# Redesigning a nanobody against a bacterial PIN domain-containing protein

The target, a bacterial PIN domain-containing protein: MSYLLDTCVISELTKQKPDGRVLKWFNQCEEDQMYISCLTIGELHYGIGILPESKKKNDLLVWFNDFQEVYKDATLPITDNICIRWGKERARRKHRGIHIPVIDGLIACTASEHNYILVTRNISDFANMTVQILNPWK

The starting nanobody, numbered sequentially rather than by an antibody scheme: QVQLQESGGGLVQAGGSLRLSCAGSGRLSDFYAVAWFRQAPGKEREFVSSIRRRGDRTVYRDSVKGRFTIARDNAANAVYLQMNSLKPEDTAVYYCAAFRNFRGRPYWGQGTQVTVSS

Predicted complex (target, then binder):
């Protein structure tokens, strides 16, 4: 059983006092079965980049650069097949008048392509997608 | 809390070899990965290599591929960096670090000096 962790899960796990339900779920999982999207790398860089210049910001950048290198083999790329899957899914949703942001859609398609469970707090963002979703806050 | 200690550094001629060791006060196999980083004077710290808990996955910086090999020995509770065909640009303080999964900051060792003379 493998999991694709959305950015909100990573952010929660790095807090001083993570939500107890999220932490309980995380501690039950095998470490080698957890993955992130390369899009999550981009979202984390954005989140750090908009912080005011400070020693804290610089320390976060150093930490995150180390994280990227060590976790490179657990960071999934956006492949041609994922893009095709997203194109088909987006067309299907157009017929139903349902919109999903491109980043969220690509992350969900990454999980579907690998047959991984998408772990996120934002269940409504993925409504009617063919992906298994787990919300560890519930 | 784990304490990490590097050893095996020293002075070596270009083309030579060194083997670095990283030992921990706790079981290194409990961590997601153990990695080697290095820092030359006046430069930013850079990633060198890492090995996953089970030893089945290794990552190398491009400039050391084919020359450096990371390995672990569970019986000795240690991780090694075998450095062959050393070049002057490999001169740096080498640090080992133990990474938990996606949580918390890594634990760092104190570093060991490697000096490669021309």

All structures and binding outcomes described here were predicted by computation, and none came from an experiment.

## Y32V, S50L and R53A

Binder Y32 in CDR1 lay against target E31 and Y71. In CDR2, S50 grazed target V70 and R53 formed a salt bridge with target E31. The mutant bearing Y32V, S50L and R53A was predicted to engage the target far less tightly than the starting design, which remained the current lead.

Leucine packed against V70, but valine fell short of Y71 and alanine gave up the salt bridge. Either loss may have contributed.

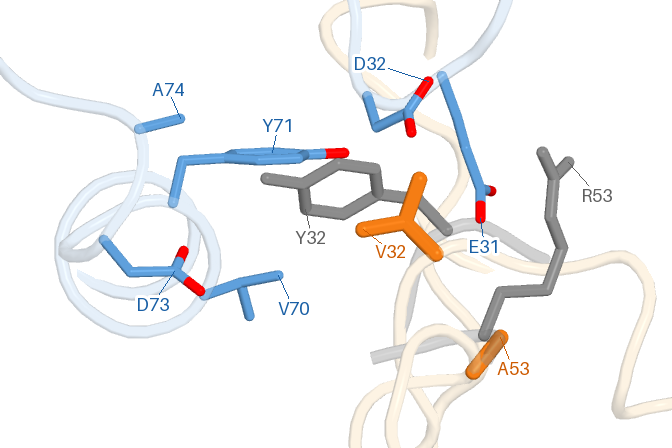
Y32V and R53A near target E31 and Y71, with old side chains in gray, new ones in orange and target residues in blue. These views use one predicted model apiece and draw its polar contacts as dashes; some don't hold up in repeat predictions, and the text doesn't count them.

## D30G, S50F and R54G

Binder D30 had no lasting contact, S50 bordered target V70, and R54 paired with the charge of target D32. With D30G, S50F and R54G, modelled affinity slipped.

Phenylalanine rested on V70, neither glycine held a contact, and target D32 lost its salt bridges to binder R52 and R54. Weaker charge pairing, or too much bulk at position 50, could explain the decline.

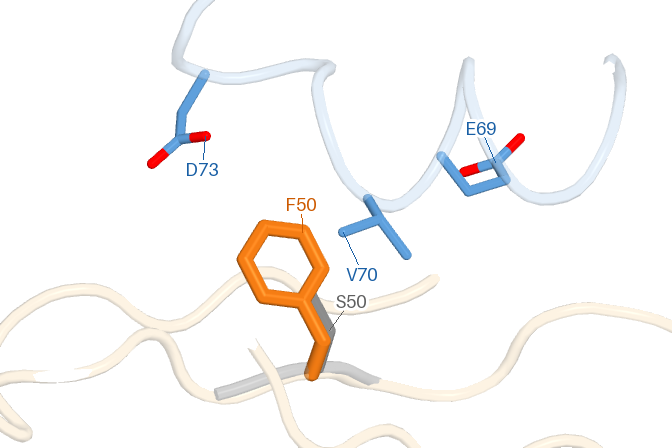
S50F beside target E69, V70 and D73.

## R57E, R100Y and N101Y

Binder R57 skimmed target Y35 and D73. In CDR3, the backbones of R100 and N101 hydrogen-bonded to target Y71, and N101 also touched target F26 and E31. Predicted binding by the R57E, R100Y and N101Y mutant trailed far behind that of the current lead.

Binder Y101 kept the old contacts, but Y100 lost its hydrogen bond. The glutamate landed close to target D73, and binder R52 lost its salt bridges. Repulsion between the acids was a likely contributor.

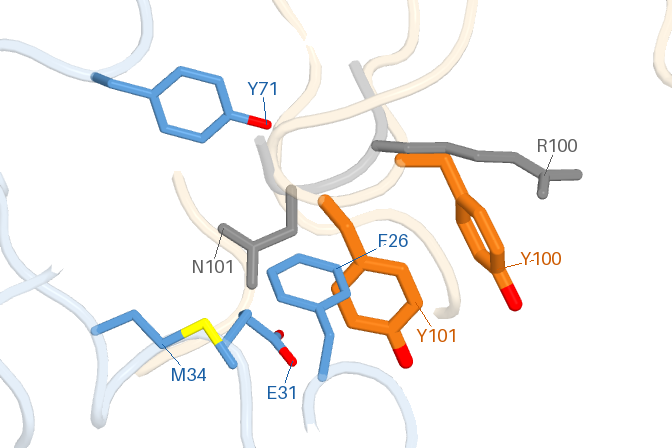
R100Y and N101Y near target F26, E31 and Y71.

## R100N, N101G and G104P

These swaps all fell in CDR3, where R100 and N101 bonded to target Y71 and G104 just reached target W63. The computed effect of R100N, N101G and G104P on binding was favorable, and the mutant became the current lead.

Proline settled against target T14 and W63. Binder G101 retained its backbone bond to Y71, although N100 did not. The proline ring may have added nonpolar contact and stiffened the loop, but its share could not be separated from that of the other swaps.

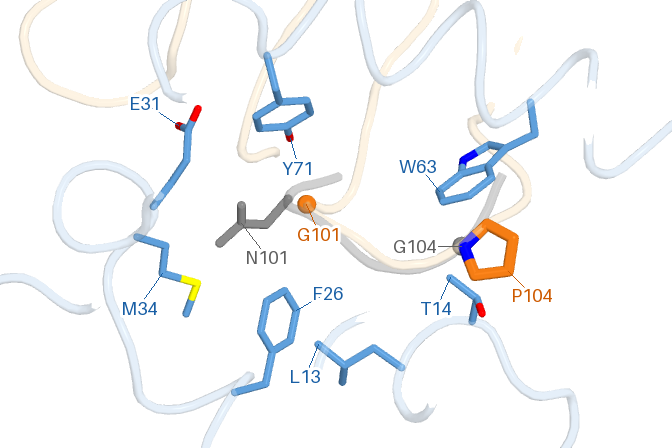
N101G and G104P with target T14, W63 and Y71.

## S50N and G101N

In the new lead, binder S50 touched target V70 and bonded to its backbone, while binder G101 bonded to target Y71. The binder bearing S50N and G101N was expected to hold the target much less tightly than the current lead.

Binder N50 kept the hydrogen bond but not the packing. N101 leaned on target F26, the bond to Y71 passed to binder F102, and P104 stopped packing against target W63. This suggested an unfavorable shift of CDR3.

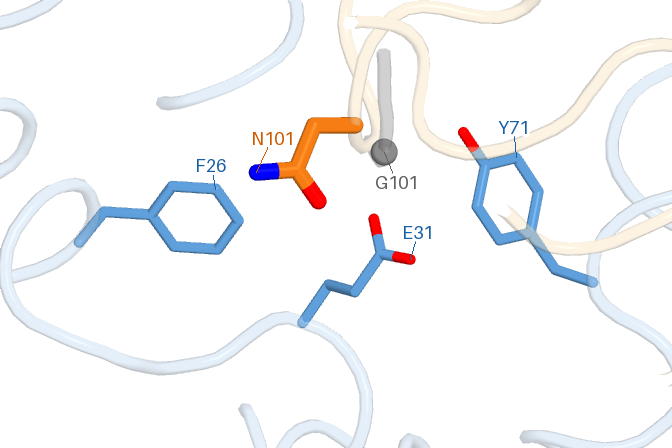
G101N among target F26, E31 and Y71.

## R52K and F102H

Binder R52 lay on target Y71 and formed a salt bridge with target D73. Binder F102 filled a hydrophobic pocket lined by target L5, I10, F26, M34, I36 and F67. When R52K and F102H were made, predicted affinity fell steeply.

Lysine preserved the salt bridge, but histidine lost the pocket contacts and met target L23 instead. A smaller, polar ring is costlier to bury, so the vacated pocket was a plausible cause.

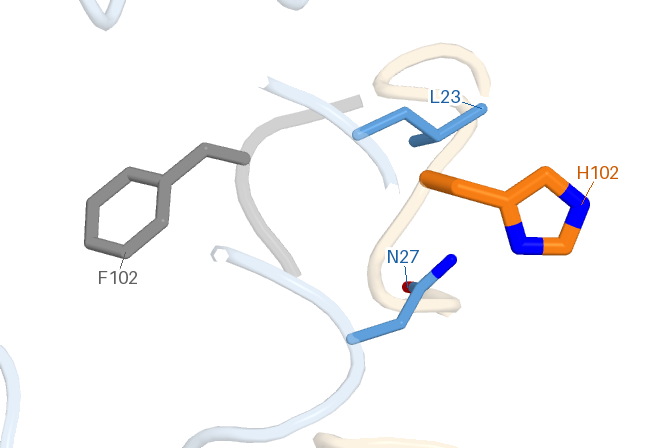
F102H near target L23 and N27, with the old binder superimposed on the new pose.

## R54S and R105D

Binder R54 formed a salt bridge with target E30 and touched target D32, while binder R105 brushed target W63. Modelled binding by the R54S and R105D mutant surpassed that of the current lead, and both swaps were carried forward.

Serine hydrogen-bonded to D32 and, through its backbone, to target E31. Aspartate stayed at the margin. A short polar residue may have let CDR2 sit more snugly against this acidic loop, though neither swap was tested alone.

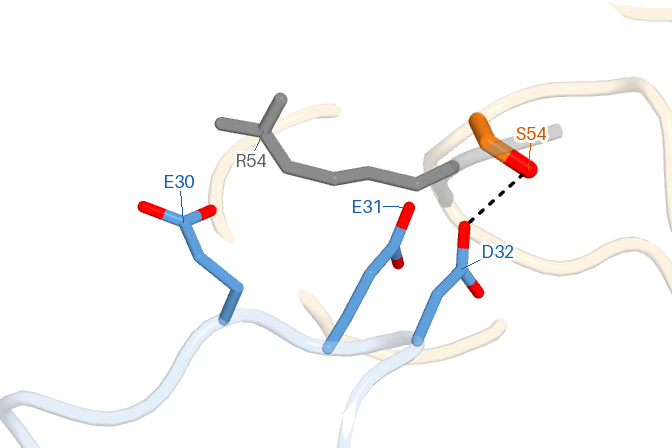
R54S beside target E30, E31 and D32.

## F102T and R103P

Binder F102 occupied the pocket, while R103 hydrogen-bonded to the target backbone at L13 and K15 and also met target P18 and W63. The predicted effect of F102T and R103P on binding was detrimental.

Threonine reached only L13, and proline only target T14. Threonine was probably too small for the pocket, and proline could not donate the hydrogen bonds that arginine had supplied.

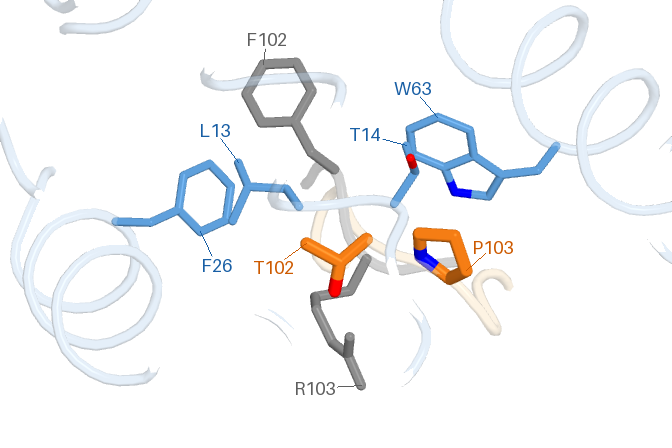
F102T and R103P near target L13 and T14, with the old binder overlaid on the new pose.

## R52G, P104G and D105E

Binder R52 contacted target E31, Y71 and D73. Binder P104 rested on target T14 and W63, the latter also grazed by binder D105. The mutant bearing R52G, P104G and D105E was computed to engage the target far less tightly than the current lead.

The new residues made only glancing contacts. Glycine has no side chain and loosens the backbone, so both loops probably lost anchoring and rigidity together.

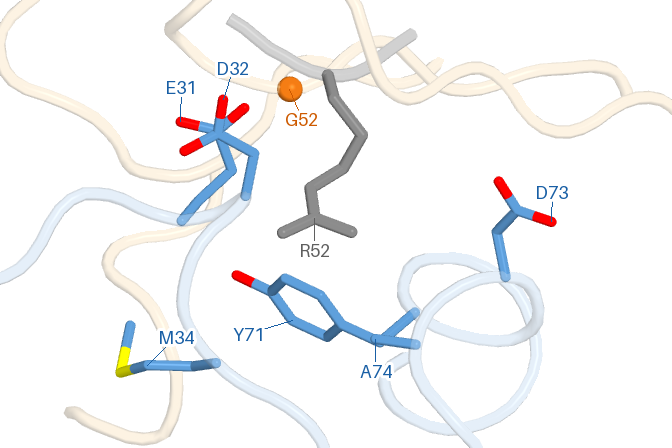
R52G with target E31, Y71 and D73.

## F31Y and P104T

Binder F31 had no stable partner, whereas P104 sat against target T14 and W63. With F31Y and P104T in place, expected affinity declined.

Tyrosine found no partner either, and threonine touched the same residues as proline, so the direct contacts did not explain the result. Elsewhere, binder Y32 parted from target M34 and Y71, perhaps reflecting altered loop shapes.

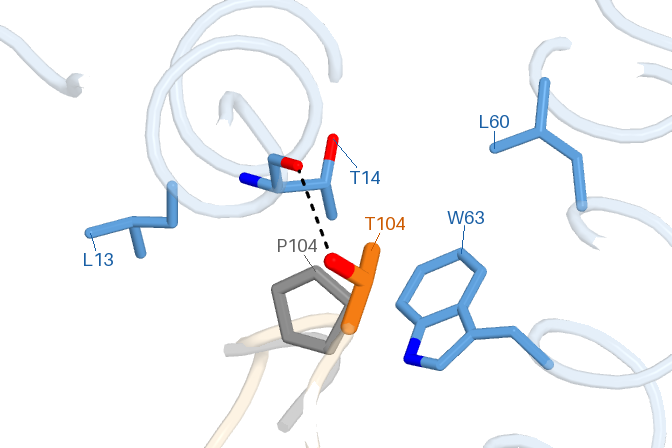
P104T beside target T14 and W63.

## V59F and F99W

Binder V59 touched target D73, and binder F99 lay across target D66, V70 and Y71. Predicted binding by the V59F and F99W mutant trailed that of the current lead.

Phenylalanine stayed on D73, while tryptophan exchanged Y71 for target F67. Binder A33 also lost Y71, and binder S50 its bond to V70. The added bulk may have nudged the nanobody along this helix.

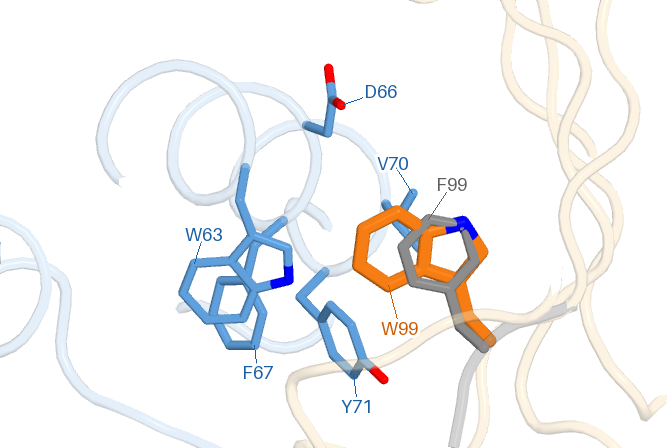
F99W against target D66, F67, V70 and Y71.

## Y32F and R57H

Binder Y32 bonded to the backbone of target F26 and C29 and packed among target F26, E31, M34 and Y71. Binder R57 engaged target D32, Y35 and D73. The modelled effect of Y32F and R57H was about neutral, and neither was kept.

Phenylalanine preserved the packing without the hydrogen bonds, and histidine replaced the arginine's salt bridges with a hydrogen bond to D73. The tyrosine hydroxyl and the positive charge at 57 thus seemed dispensable.

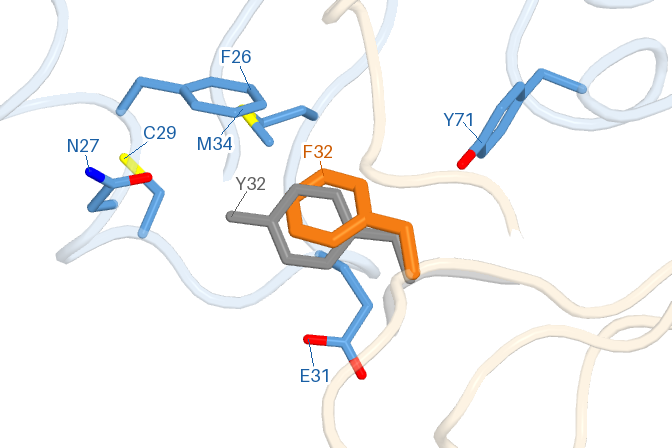
Y32F among target F26, C29, E31, M34 and Y71.

## A33Y, P104I and D105S

Binder A33 touched target Y71, P104 met target T14 and W63, and D105 lay at the edge of target W63. The binder bearing A33Y, P104I and D105S was predicted to grip the target less tightly than the current lead.

Isoleucine kept the proline's partners, and serine had none. Tyrosine spread over target V70, Y71 and D73, but binder Y32 and R52 lost their packing with Y71. The new ring may have displaced better contacts than it made.

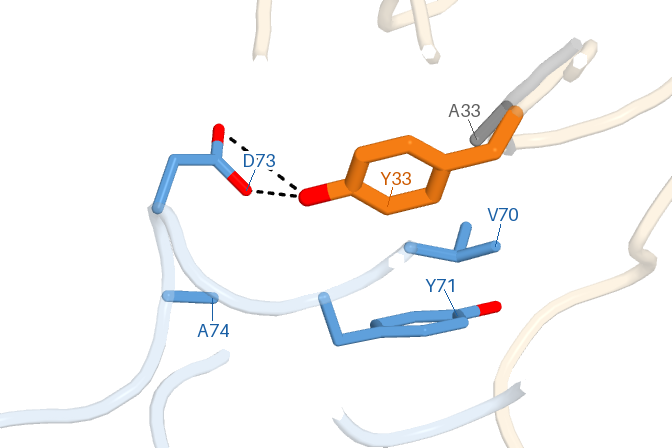
A33Y beside target V70, Y71 and D73.

## G101W and F102W

Binder G101 offered a backbone bond to target Y71, and binder F102 sat in the pocket. When G101W and F102W were made, computed affinity was roughly preserved, and the current lead stood.

Binder W101 took over much of the pocket, while W102 extended to target L44, W63 and F64. Binder R103 lost its bonds to target L13 and K15, which may have offset the broader hydrophobic contact.

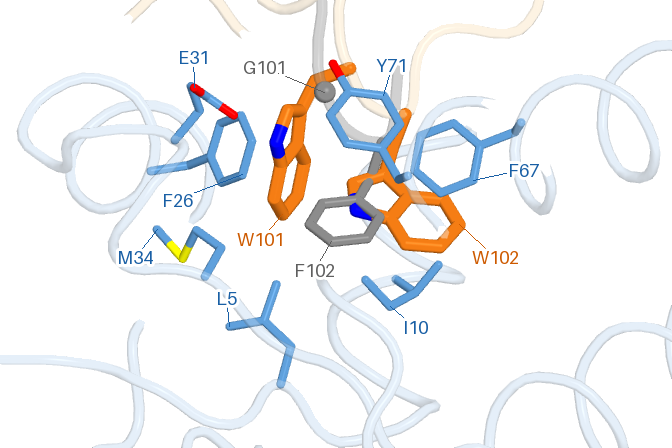
G101W and F102W with target L5, I10, F26, M34, F67 and Y71.

## R57M and F99D

Binder R57 formed salt bridges with target D32 and D73, and binder F99 covered target D66, V70 and Y71. Modelled binding by the R57M and F99D mutant fell far short of that of the current lead.

Methionine merely rested on D73. Aspartate hydrogen-bonded to Y71, but put a charge against target F67. Stripping water from that charge was probably costly, on top of losing the aromatic ring.

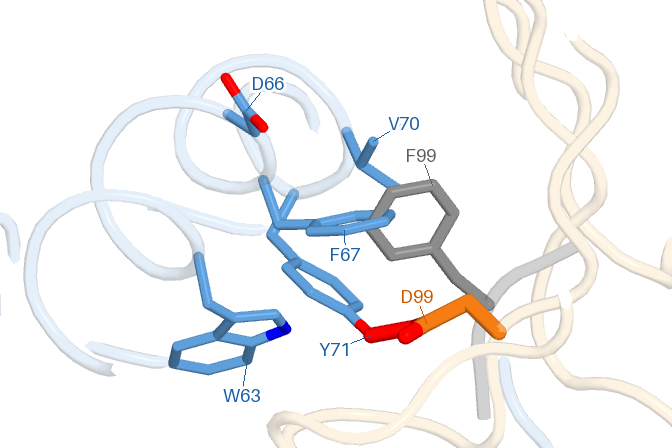
F99D near target D66, F67 and Y71.

## Y32S and P106T

Binder Y32 contacted target F26, C29, E31, M34 and Y71, and binder P106 leaned on target W63. The predicted effect of Y32S and P106T on binding was favorable, and this mutant became the current lead.

Serine touched and hydrogen-bonded to E31 and Y71, while threonine scarcely reached W63. Well-placed polar bonds may have outweighed the lost packing, although P106T could also have helped. Like phenylalanine, and unlike valine, serine at position 32 stayed in contact with Y71.

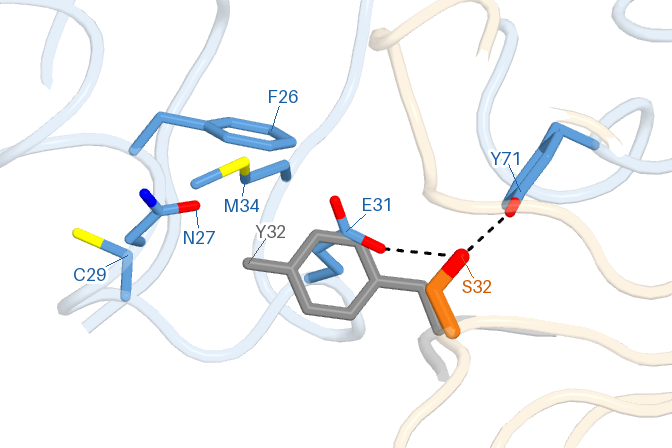
Y32S with target F26, E31, M34 and Y71.

## F99W and G101Q

Binder F99 lay on target D66, V70 and Y71, and the backbone of binder G101 bonded to target E31 and Y71. The mutant bearing F99W and G101Q was expected to engage the target about as tightly as the current lead, and was not adopted.

Tryptophan added target W63 and F67, this time keeping Y71, and glutamine contacted E31 and Y71. Binder R52 and S54 let go of target D32, possibly cancelling those gains.

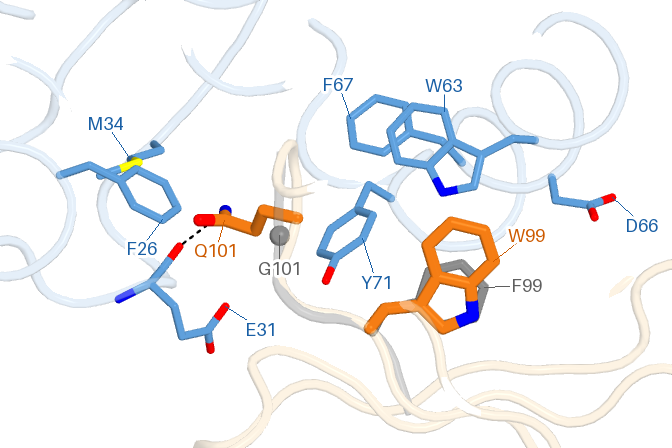
F99W and G101Q near target E31, W63, F67 and Y71.

## The resulting design

The best design carried Y32S, R54S, R100N, N101G, G104P, R105D and P106T. It was predicted to bind far better than the starting nanobody, and its interface was modelled with confidence.

Its sequence: QVQLQESGGGLVQAGGSLRLSCAGSGRLSDFSAVAWFRQAPGKEREFVSSIRRSGDRTVYRDSVKGRFTIARDNAANAVYLQMNSLKPEDTAVYYCAAFNGFRPDTYWGQGTQVTVSS

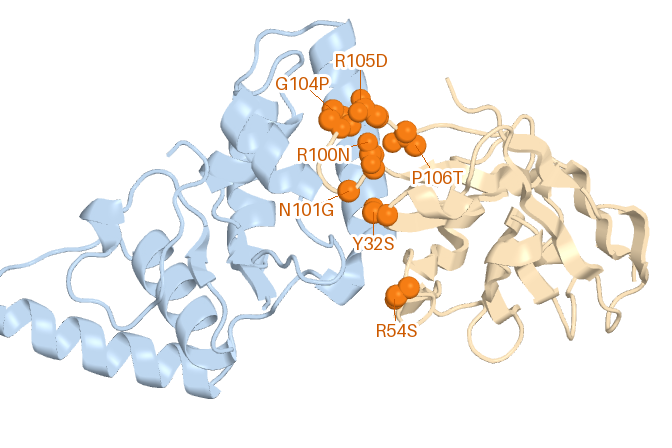
The whole final complex, with the target in pale blue, the binder in pale orange and side chains that differ from the start as orange spheres.

## What the target wanted from a binder

The predictions favored a large, nonpolar aromatic residue at binder position 102, filling the pocket around target I10, F26, M34 and F67, and another at 99, over target V70 and Y71. Nearby, the preferred CDR3 had glycine at 101, arginine at 103 bonding to the target backbone, and proline at 104 against target T14 and W63. Framework F37, R45 and F47 also met the target helix from D66 to V70, but were never varied.

Along the target's acidic E31, D32 and D73, the predictions favored hydrogen-bond donors: arginine at binder 52, serine at 32 and 54, and arginine or histidine at 57. Small residues at 33 and 50 appeared to suit the close approach to target V70 and Y71.

The predictions disfavored mutants with an acid at binder 57 or 99, a smaller polar residue at 102, extra bulk at 33 or 50, or a replacement for R52 or P104. Position 101 depended on context, with tryptophan and glutamine tolerated, but asparagine and tyrosine found in mutants predicted to be much weaker. Because every mutant combined swaps, each of these preferences remained an inference.